# Fitting a nanobody to a Corynebacterium MGMT family protein

A glutamate sits on a helix in the middle of this binding site, with a histidine a turn away and a largely nonpolar patch nearby. The target is an MGMT family protein from Corynebacterium, and the binder is a nanobody. Nothing here was measured: structures and binding effects alike are computed predictions.

Target sequence: MPVIEQVLDFVDRIPAGQVATYGEIGHAVGCSARQVGRIMRDHGHQTNWWRVVRADGTSTVAEKARPHWITDGLPLTEKGVDLRRI

Starting nanobody: EVQLVESGGGLVQPGRSLTLSCAASGFTERRGLEGWYRQAPGKQRELVAAIATAITNYADSVKGRFTISRDNAKNSIYLQMNSLRPEDTALYYCARYEDDSSEDDEYYWGQGTQVTVSS

A model of the two together, with the target as the first chain:
Amino acid sequence: MPVIEQVLDFVDRIPAGQVATYGEIGHAVGCSARQVGRIMRDHGHQTNWWRVVRADGTSTVAEKARPHWITDGLPLTEKGVDLRRI
Amino acid sequence: EVQLVESGGGLVQPGRSLTLSCAASGFTERRGLEGWYRQAPGKQRELVAAIATAITNYADSVKGRFTISRDNAKNSIYLQMNSLRPEDTALYYCARYEDDSSEDDEYYWGQGTQVTVSS
Repeated sequence: MPVIEQVLDFVDRIPAGQVATYGEIGHAVGCSARQVGRIMRDHGHQTNWWRVVRADGTSTVAEKARPHWITDGLPLTEKGVDLRRI
Repeated sequence: EVQLVESGGGLVQPGRSLTLSCAASGFTERRGLEGWYRQAPGKQRELVAAIATAITNYADSVKGRFTISRDNAKNSIYLQMNSLRPEDTALYYCARYEDDSSEDDEYYWGQGTQVTVSS
């Protein structure tokens, strides 16, 4: 399976109430975190994209993601998802 | 701090099965990716199977034959290896990846357990 498809499949399998970091996804599929970020930017719009966050729980699209995070029941900080409470 | 101890390796004939186990200690409720890697002589270490938050991923060469699982009560992960082939011969490592903004805290490794598949 091509790496793009592996990343998108992984992201779509993240359930509500969970997130994964770019680095976690990269190591799970065998590519870099930067490559995961590029794939999500170019191909991720139809996936559970709000469930992918930076290592510190932040997101460059946090304002767009926050309604989804609330619906998912994720513990939040002012800047993102509180990874310590998941 | 984190310790990972593998077991279950051995010498087996092609087509047989083995279960590898990895007991983890020295960490508490930290999120992370856990996985099995392998290294054959003269080759680079490669990912075999990974598990994060209950999502699994496999190298193409092992899909349908190997299954990773986790038992949180025992702080252990497992690799069920079915239909073993000579190409699966390698030193198998359990690893834990923690994605944190500090340098140097990305991987913890066990010492490895040898799997040899030979007739």

Numbering runs sequentially along each chain, not by an antibody scheme. Target residues are labelled as such, and all others belong to the nanobody, whose binding loops are CDR1, CDR2 and CDR3. Each mutant is made from and compared with the current lead, initially the starting design.

## The helical face around target Phe10 and His27

The first mutant combines Leu33 to Ile, Ile55 to Tyr, Tyr97 to Asn and Asp99 to Asn. Leu33 and Tyr97 lie against target Glu24 and His27, Ile55 covers target Phe10, Arg13 and Ile14, and Asp99 hydrogen-bonds to target Thr21 and the Gly23 backbone. My read of the prediction is a large loss in affinity. No reliable pose emerges, and no single substitution can be blamed.

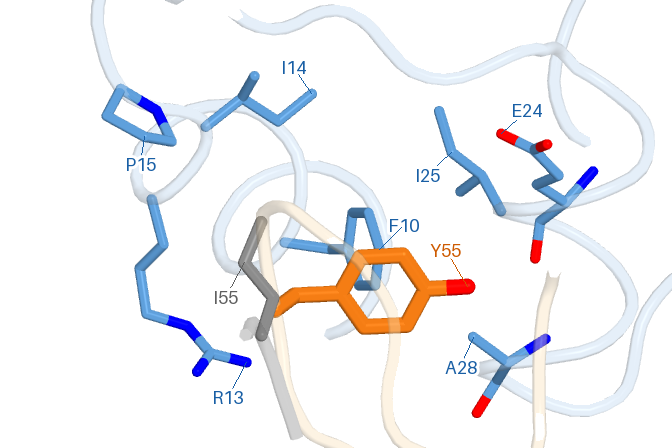
Ile55 to Tyr is laid onto the earlier pose near target Phe10, Arg13 and Ile14, with the old side chain gray, the new one orange and the target blue. Here and below, any dashes link polar atoms that lie close in one sampled model; the description keeps to bonds found in a majority of the models.

Ile55 to Glu with Tyr97 to His alters the contacts with target Phe10 and His27, respectively. For this pair, predicted binding is much lower, and the nanobody's placement is uncertain. A charge may sit poorly on the nonpolar patch, while histidine offers a smaller ring.

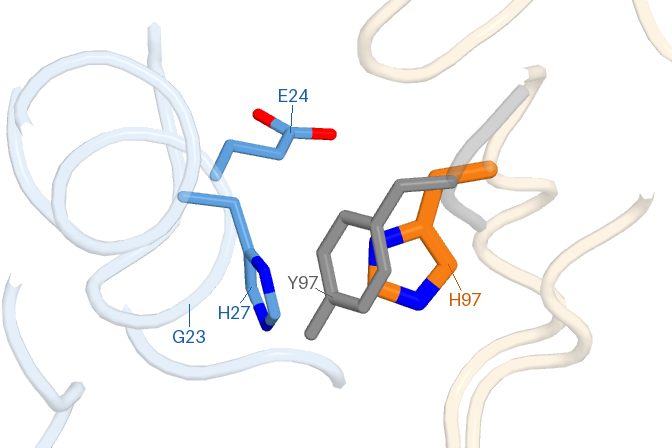
Tyr97 to His is overlaid on the earlier pose beside target Gly23, Glu24 and His27.

Ile55 to Asp with Tyr97 to Thr changes the same contacts. Binding-wise, this mutant is predicted to be severely impaired. It has no dependable pose, perhaps because short polar groups cannot replace the lost packing surface.

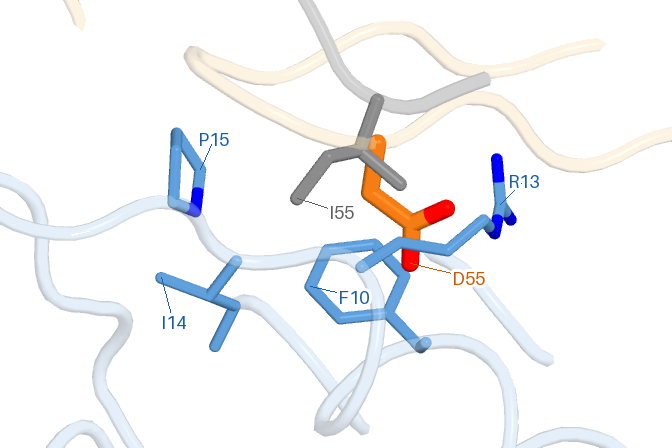
Ile55 to Asp is overlaid on the earlier pose near target Phe10, Arg13, Ile14 and Pro15.

Leu33 to Glu, Ile55 to Leu and Tyr97 to Ile revisit this face, joined by Tyr107 to Phe, where tyrosine rests on and hydrogen-bonds to target His27. Incorporating these is expected to reduce affinity sharply. The complex is unresolved, though repulsion between the new Glu33 and target Glu24 could contribute.

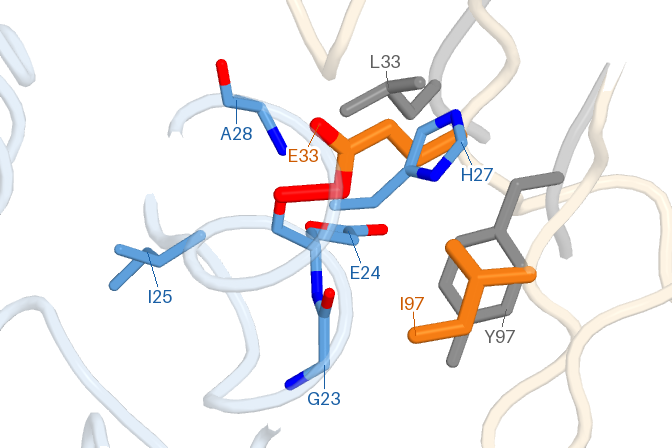
Leu33 to Glu and Tyr97 to Ile appear with target Gly23, Glu24, His27 and Ala28.

## Target Glu24 and its neighbours

Arg31 to Met comes with Tyr97 to Gln. Arg31 forms a salt bridge with target Glu24, which Tyr97 also touches, hydrogen-bonds to the target Val19 backbone and leans on target Leu83. I read the prediction as a large affinity loss. No convincing pose forms, possibly because methionine can make neither polar interaction and glutamine lacks the ring.

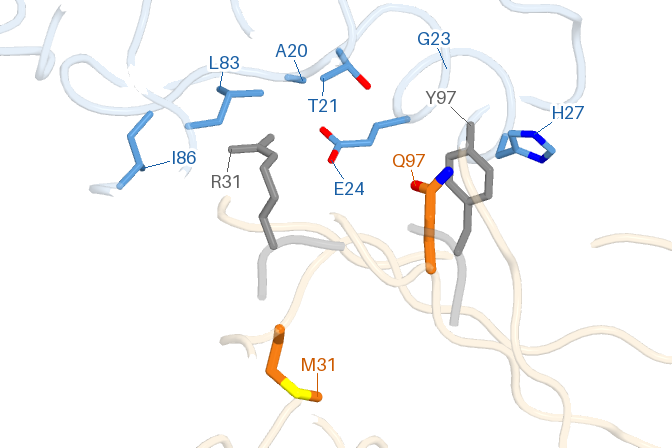
Arg31 to Met and Tyr97 to Gln are overlaid on the earlier pose near target Glu24, His27 and Leu83.

Ala52 to Ser changes a residue that only grazes target Phe10. For this substitution, modelled binding is about steady, and the current lead stays. Serine finds no lasting contact, while Asn57 gains a hydrogen bond to target Arg13 and Tyr107 loses its own to target His27. Both small side chains probably contribute little.

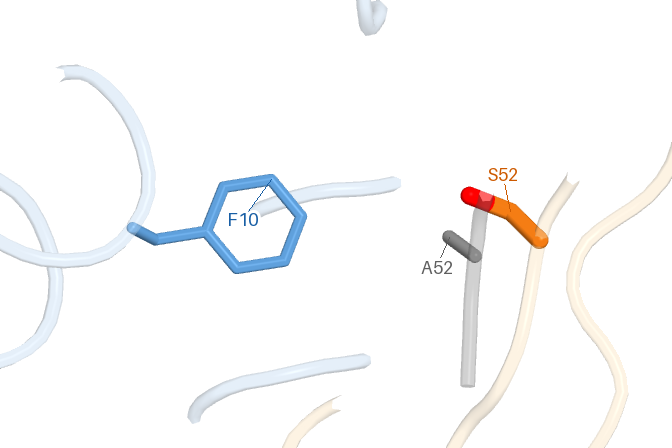
Ala52 to Ser is shown with target Phe10.

Arg31 to Thr with Ile55 to Thr replaces partners of target Glu24 and Phe10. In binding terms, the mutant is predicted to be badly impaired. Its position is unsettled, plausibly because threonine supplies neither arginine's charge nor isoleucine's nonpolar bulk.

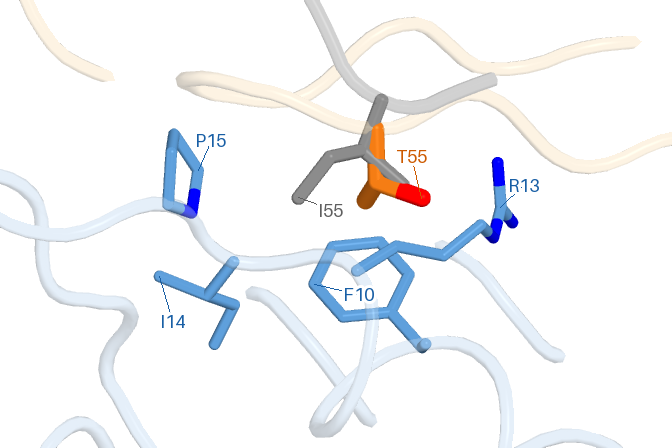
Ile55 to Thr is overlaid on the earlier pose beside target Phe10, Arg13, Ile14 and Pro15.

Arg31 to Asn changes the salt-bridging residue again, and Ala50 to Trp replaces a methyl resting on target Ala28. Introducing both is predicted to cut affinity greatly. With no trustworthy pose, a missing salt bridge and crowding by tryptophan both remain possible causes.

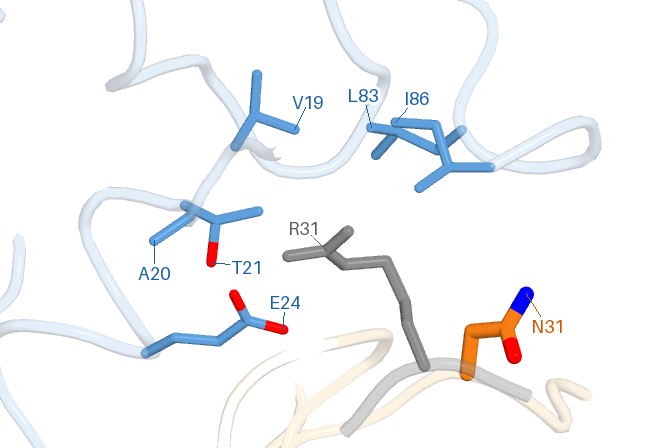
Arg31 to Asn appears among target Val19, Glu24 and Leu83.

Arg31 to Lys, Leu33 to Ile and Asp99 to Gln alter contacts around target Thr21 and Glu24, alongside Thr56 to Val, where the nanobody backbone hydrogen-bonds to target Arg13. My read is a large drop in predicted affinity, with no clear docking arrangement. Modest changes in shape and reach may add up.

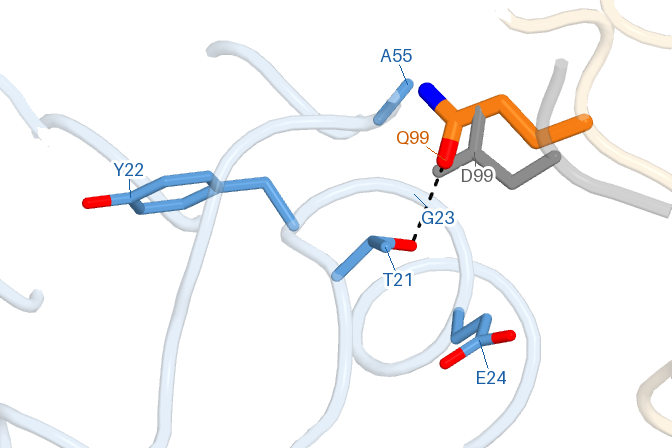
Asp99 to Gln appears near target Thr21, Gly23, Glu24 and Ala55.

Ala52 to Leu returns to the methyl that brushes target Phe10. Here predicted binding is much higher, and the mutant becomes the current lead. Leucine nestles against target Phe10, Ala20 and Glu24. It probably fills space that alanine and serine leave empty, and as the only substitution it earns the credit.

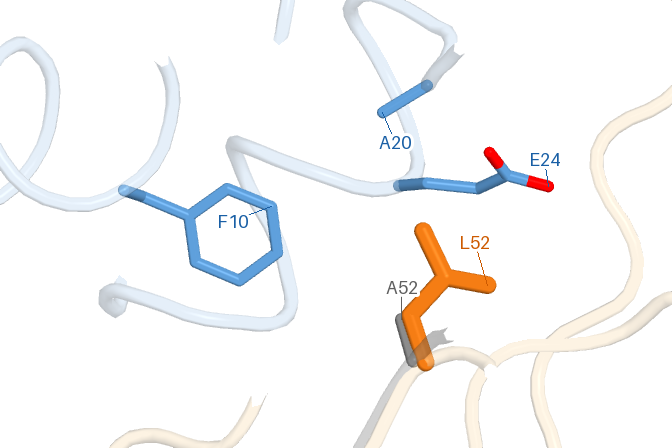
Ala52 to Leu is shown with target Phe10, Ala20 and Glu24.

Arg31 to Lys now comes alone, replacing the partner of target Glu24 and the target Val19 backbone. Binding-wise, the mutant is predicted to be impaired. Lysine holds no stable contact, and neighbouring Arg30 takes up a salt bridge to target Glu24. Charge alone seems insufficient: arginine's longer side chain and branched tip can serve both partners at once.

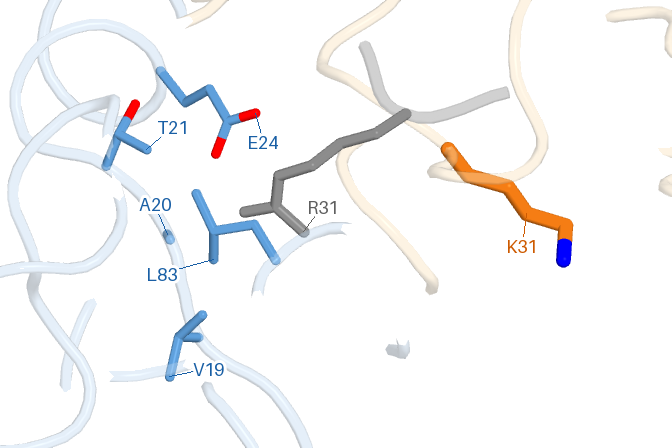
Arg31 to Lys appears beside target Val19, Glu24 and Leu83.

## The CDR2 and CDR3 edges

Asn57 to Met is paired with Tyr107 to Leu. In the current lead, Asn57 hydrogen-bonds to target Gln6 and the Ala28 backbone, and Tyr107 lies on target His27. Incorporating the pair is expected to reduce affinity greatly. No reliable pose remains; losing asparagine's hydrogen bonds may contribute, but this mutant cannot separate the two effects.

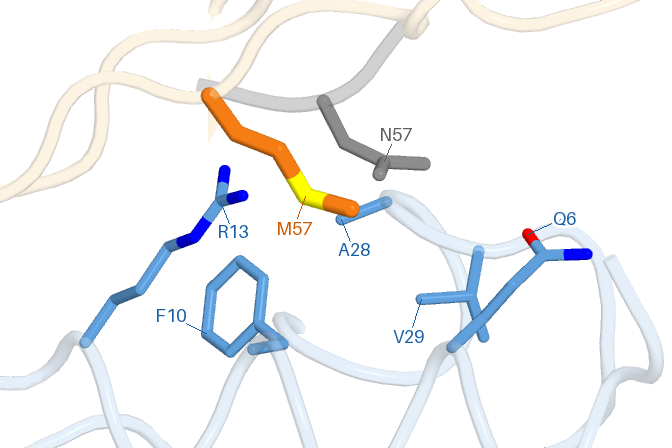
Asn57 to Met is shown near target Gln6, Phe10, Arg13 and Ala28.

The next mutant carries Thr53 to Arg, Ala54 to Val, Asp99 to Glu and Glu103 to Gly. Thr53 skims target Gln18, Asp99 contacts target Thr21, Gly23 and Ala55, and the other two have no consistent partner. My read is a predicted gain in affinity, and all four pass into the current lead.

Arg53 hydrogen-bonds to target Gln18 and the Val19 backbone, Val54 meets target Pro15, and Gly103 just reaches target Ala55. Glu99 keeps target Thr21 and Ala55 as partners, but loses the bond to target Gly23 and approaches the like charge of target Glu24. Elsewhere, Arg31 adds packing with target Leu83, and Asn57 with target Phe10. The added contacts may outweigh the repulsion, though the credit belongs to the group.

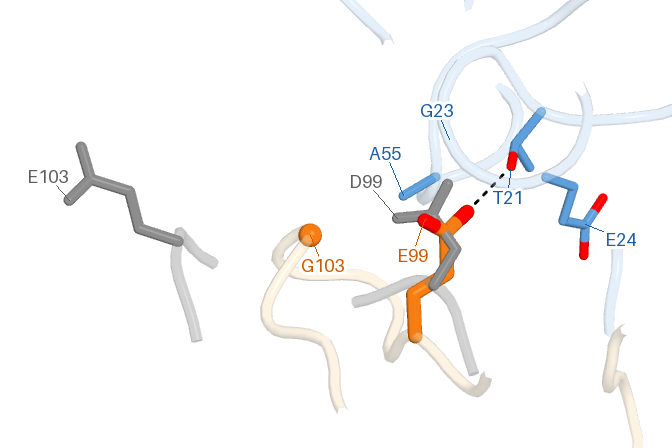
Asp99 to Glu and Glu103 to Gly appear with target Thr21, Gly23, Glu24 and Ala55.

Asn57 to Met returns with Ser101 to Glu. Asn57 now touches target Phe10 and bonds to the target Ala28 backbone, while Ser101 rests on target Asp56. For this pair, computed binding is lower. Both new residues keep the packing, but the hydrogen bond disappears, and a carboxylate beside target Asp56 may also be unwelcome.

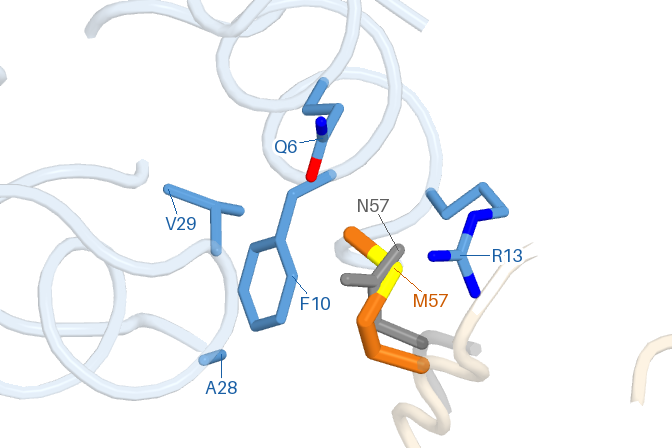
Asn57 to Met appears among target Phe10, Arg13, Ala28 and Val29.

Asn57 to Met by itself isolates the change at target Phe10 and Ala28. Its binding is also predicted to be impaired. Methionine still touches target Phe10 but lacks the backbone bond, and Ala50 loses contact with target Ala28. The small amide probably helps hold CDR2 against the helix.

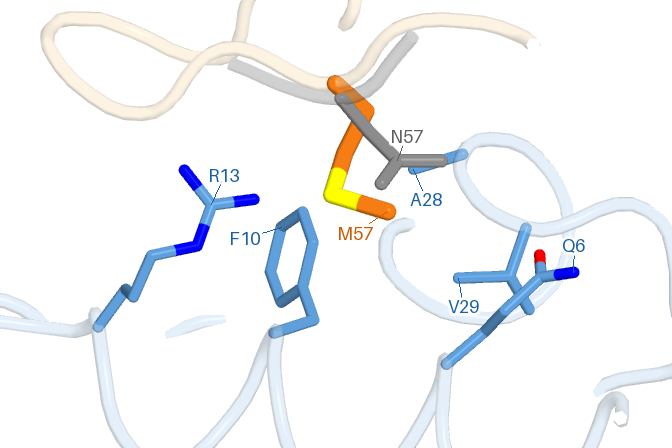
Asn57 to Met is shown with target Gln6, Phe10 and Ala28.

Gly32 to Ala accompanies Tyr107 to Leu. Gly32 has no regular target contact, while Tyr107 currently both touches and hydrogen-bonds to target His27. Incorporating these is predicted to boost affinity, and the mutant becomes the current lead.

Leu107 keeps only the packing, and Ala32 still has no steady partner. Leu33 gains contact with target Glu24, and Asn57 bonds to target Arg13. Meanwhile Leu52 parts from target Phe10, Ile55 from target Arg13, and Arg53 loses its bond to target Gln18. This mixed exchange does not clearly explain the gain, but tyrosine's hydroxyl appears dispensable in this setting.

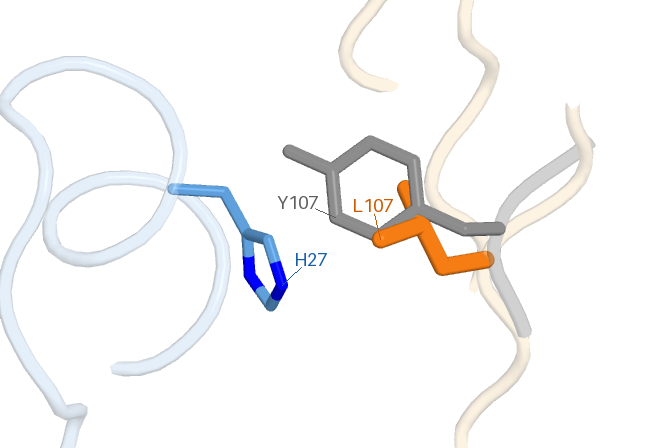
Tyr107 to Leu is shown beside target His27.

## CDR2 along the target's Pro15 to Ala20 loop

Leu52 to Arg, Arg53 to Ala, Tyr97 to Asn and Leu107 to Gln come together. Leu52 sits against target Ala20 and Glu24, Arg53 now bonds to the target Ile86 backbone, and Tyr97 and Leu107 touch target His27. I read the prediction as a large loss in affinity. The pose is undetermined, perhaps because so much packing surface turns polar or charged.

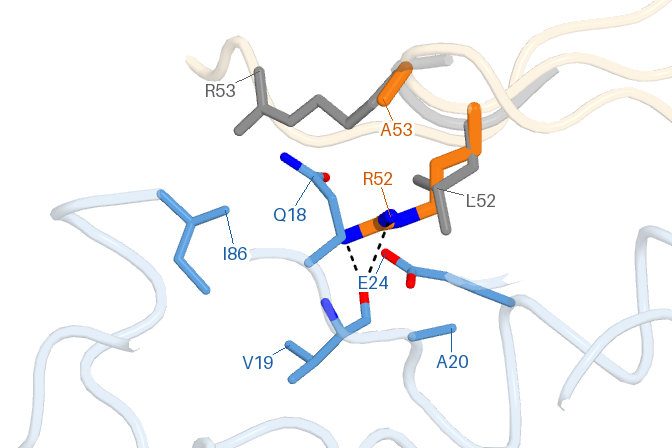
Leu52 to Arg and Arg53 to Ala appear near target Gln18, Ala20, Glu24 and Ile86.

Leu52 to Asn and Arg53 to Thr alter the same CDR2 contacts, together with Thr56 to Gln, at the backbone link to target Arg13, and Gly103 to Leu, at a faint contact with target Ala55. For this set, predicted binding is far lower. No credible pose results. Removing Leu52 is a reasonable suspect given its earlier effect, but it is not isolated here.

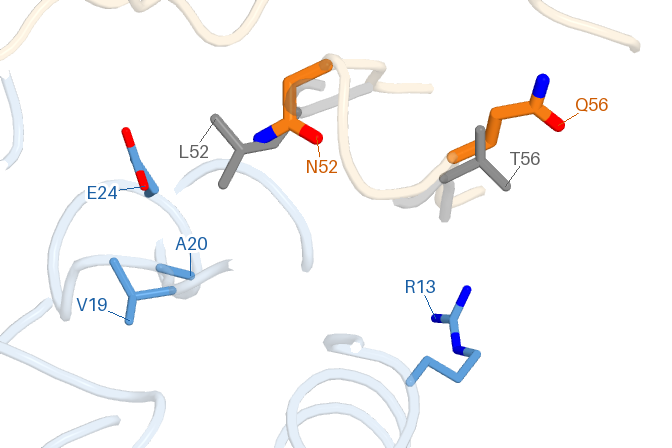
Leu52 to Asn and Thr56 to Gln appear with target Arg13, Val19, Ala20 and Glu24.

Another mutant combines Ala50 to Tyr, Ile55 to Phe, Tyr97 to Gln and Glu99 to Leu. Ala50 meets target Ala28, Ile55 covers target Phe10, Ile14 and Pro15, Tyr97 lies along the target's His27 helix, and Glu99 bonds to target Thr21. Binding-wise, the mutant is predicted to be heavily impaired.

The nanobody shifts, putting Tyr50 on target Phe10 and Phe55 on target Ile14, Pro15 and Gln18. Gln97 still touches target Glu24 and His27, but Leu99 has no stable partner. Arg53 takes over Arg31's bonds to target Val19 and Glu24. The larger rings may push CDR2 out of register, a reminder that new contacts need not mean a better fit.

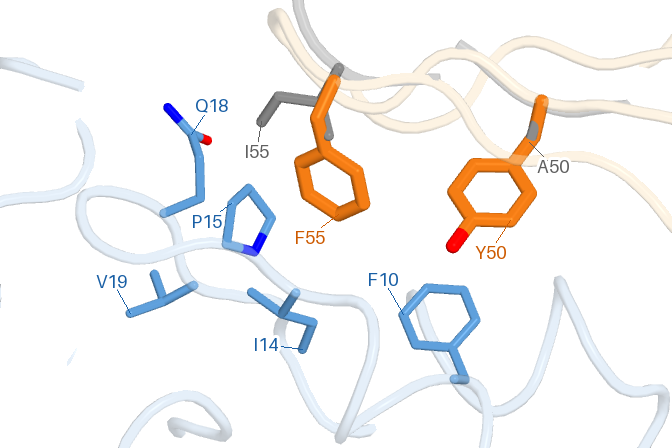
Ile55 to Phe and Ala50 to Tyr appear near target Phe10, Ile14, Pro15 and Gln18, with the old binder laid onto the new pose.

## The whole interface

The best design carries Gly32 to Ala, Ala52 to Leu, Thr53 to Arg, Ala54 to Val, Asp99 to Glu, Glu103 to Gly and Tyr107 to Leu. It is predicted to bind far better than the start, with a confidently modelled interface.

Final nanobody: EVQLVESGGGLVQPGRSLTLSCAASGFTERRALEGWYRQAPGKQRELVAAILRVITNYADSVKGRFTISRDNAKNSIYLQMNSLRPEDTALYYCARYEEDSSGDDELYWGQGTQVTVSS

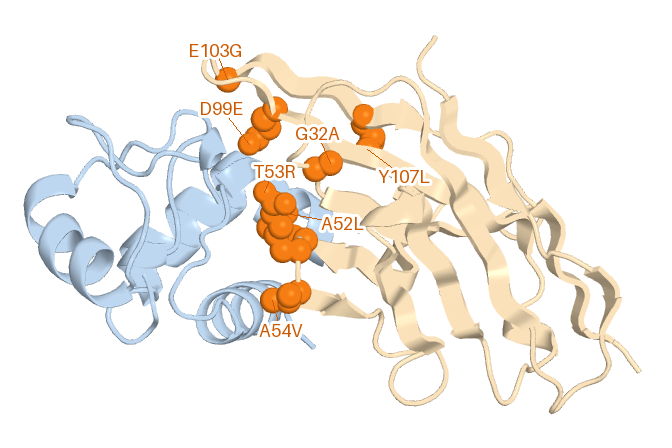
The final complex shows the target in pale blue and the binder in pale orange, with side chains that differ from the start as orange spheres.

The predictions most clearly favor arginine at nanobody position 31, joining target Glu24 to the target Val19 backbone; leucine at 52, filling the space by target Ala20 and Glu24; and asparagine at 57, bonding to the target Ala28 backbone. Single substitutions support each choice.

On the weaker evidence of combined substitutions, they favor nonpolar Leu33 and aromatic Tyr97 along the target's His27 helix, Ile55 on the target's Phe10 patch, a small residue at 50, and an acidic residue at 99 to reach target Thr21. Leucine can serve at 107. They argue against lysine at 31 and methionine at 57 and, more tentatively, against bulky rings at 50 and 55 or polar replacements for the packing residues at 33, 52, 55 and 97.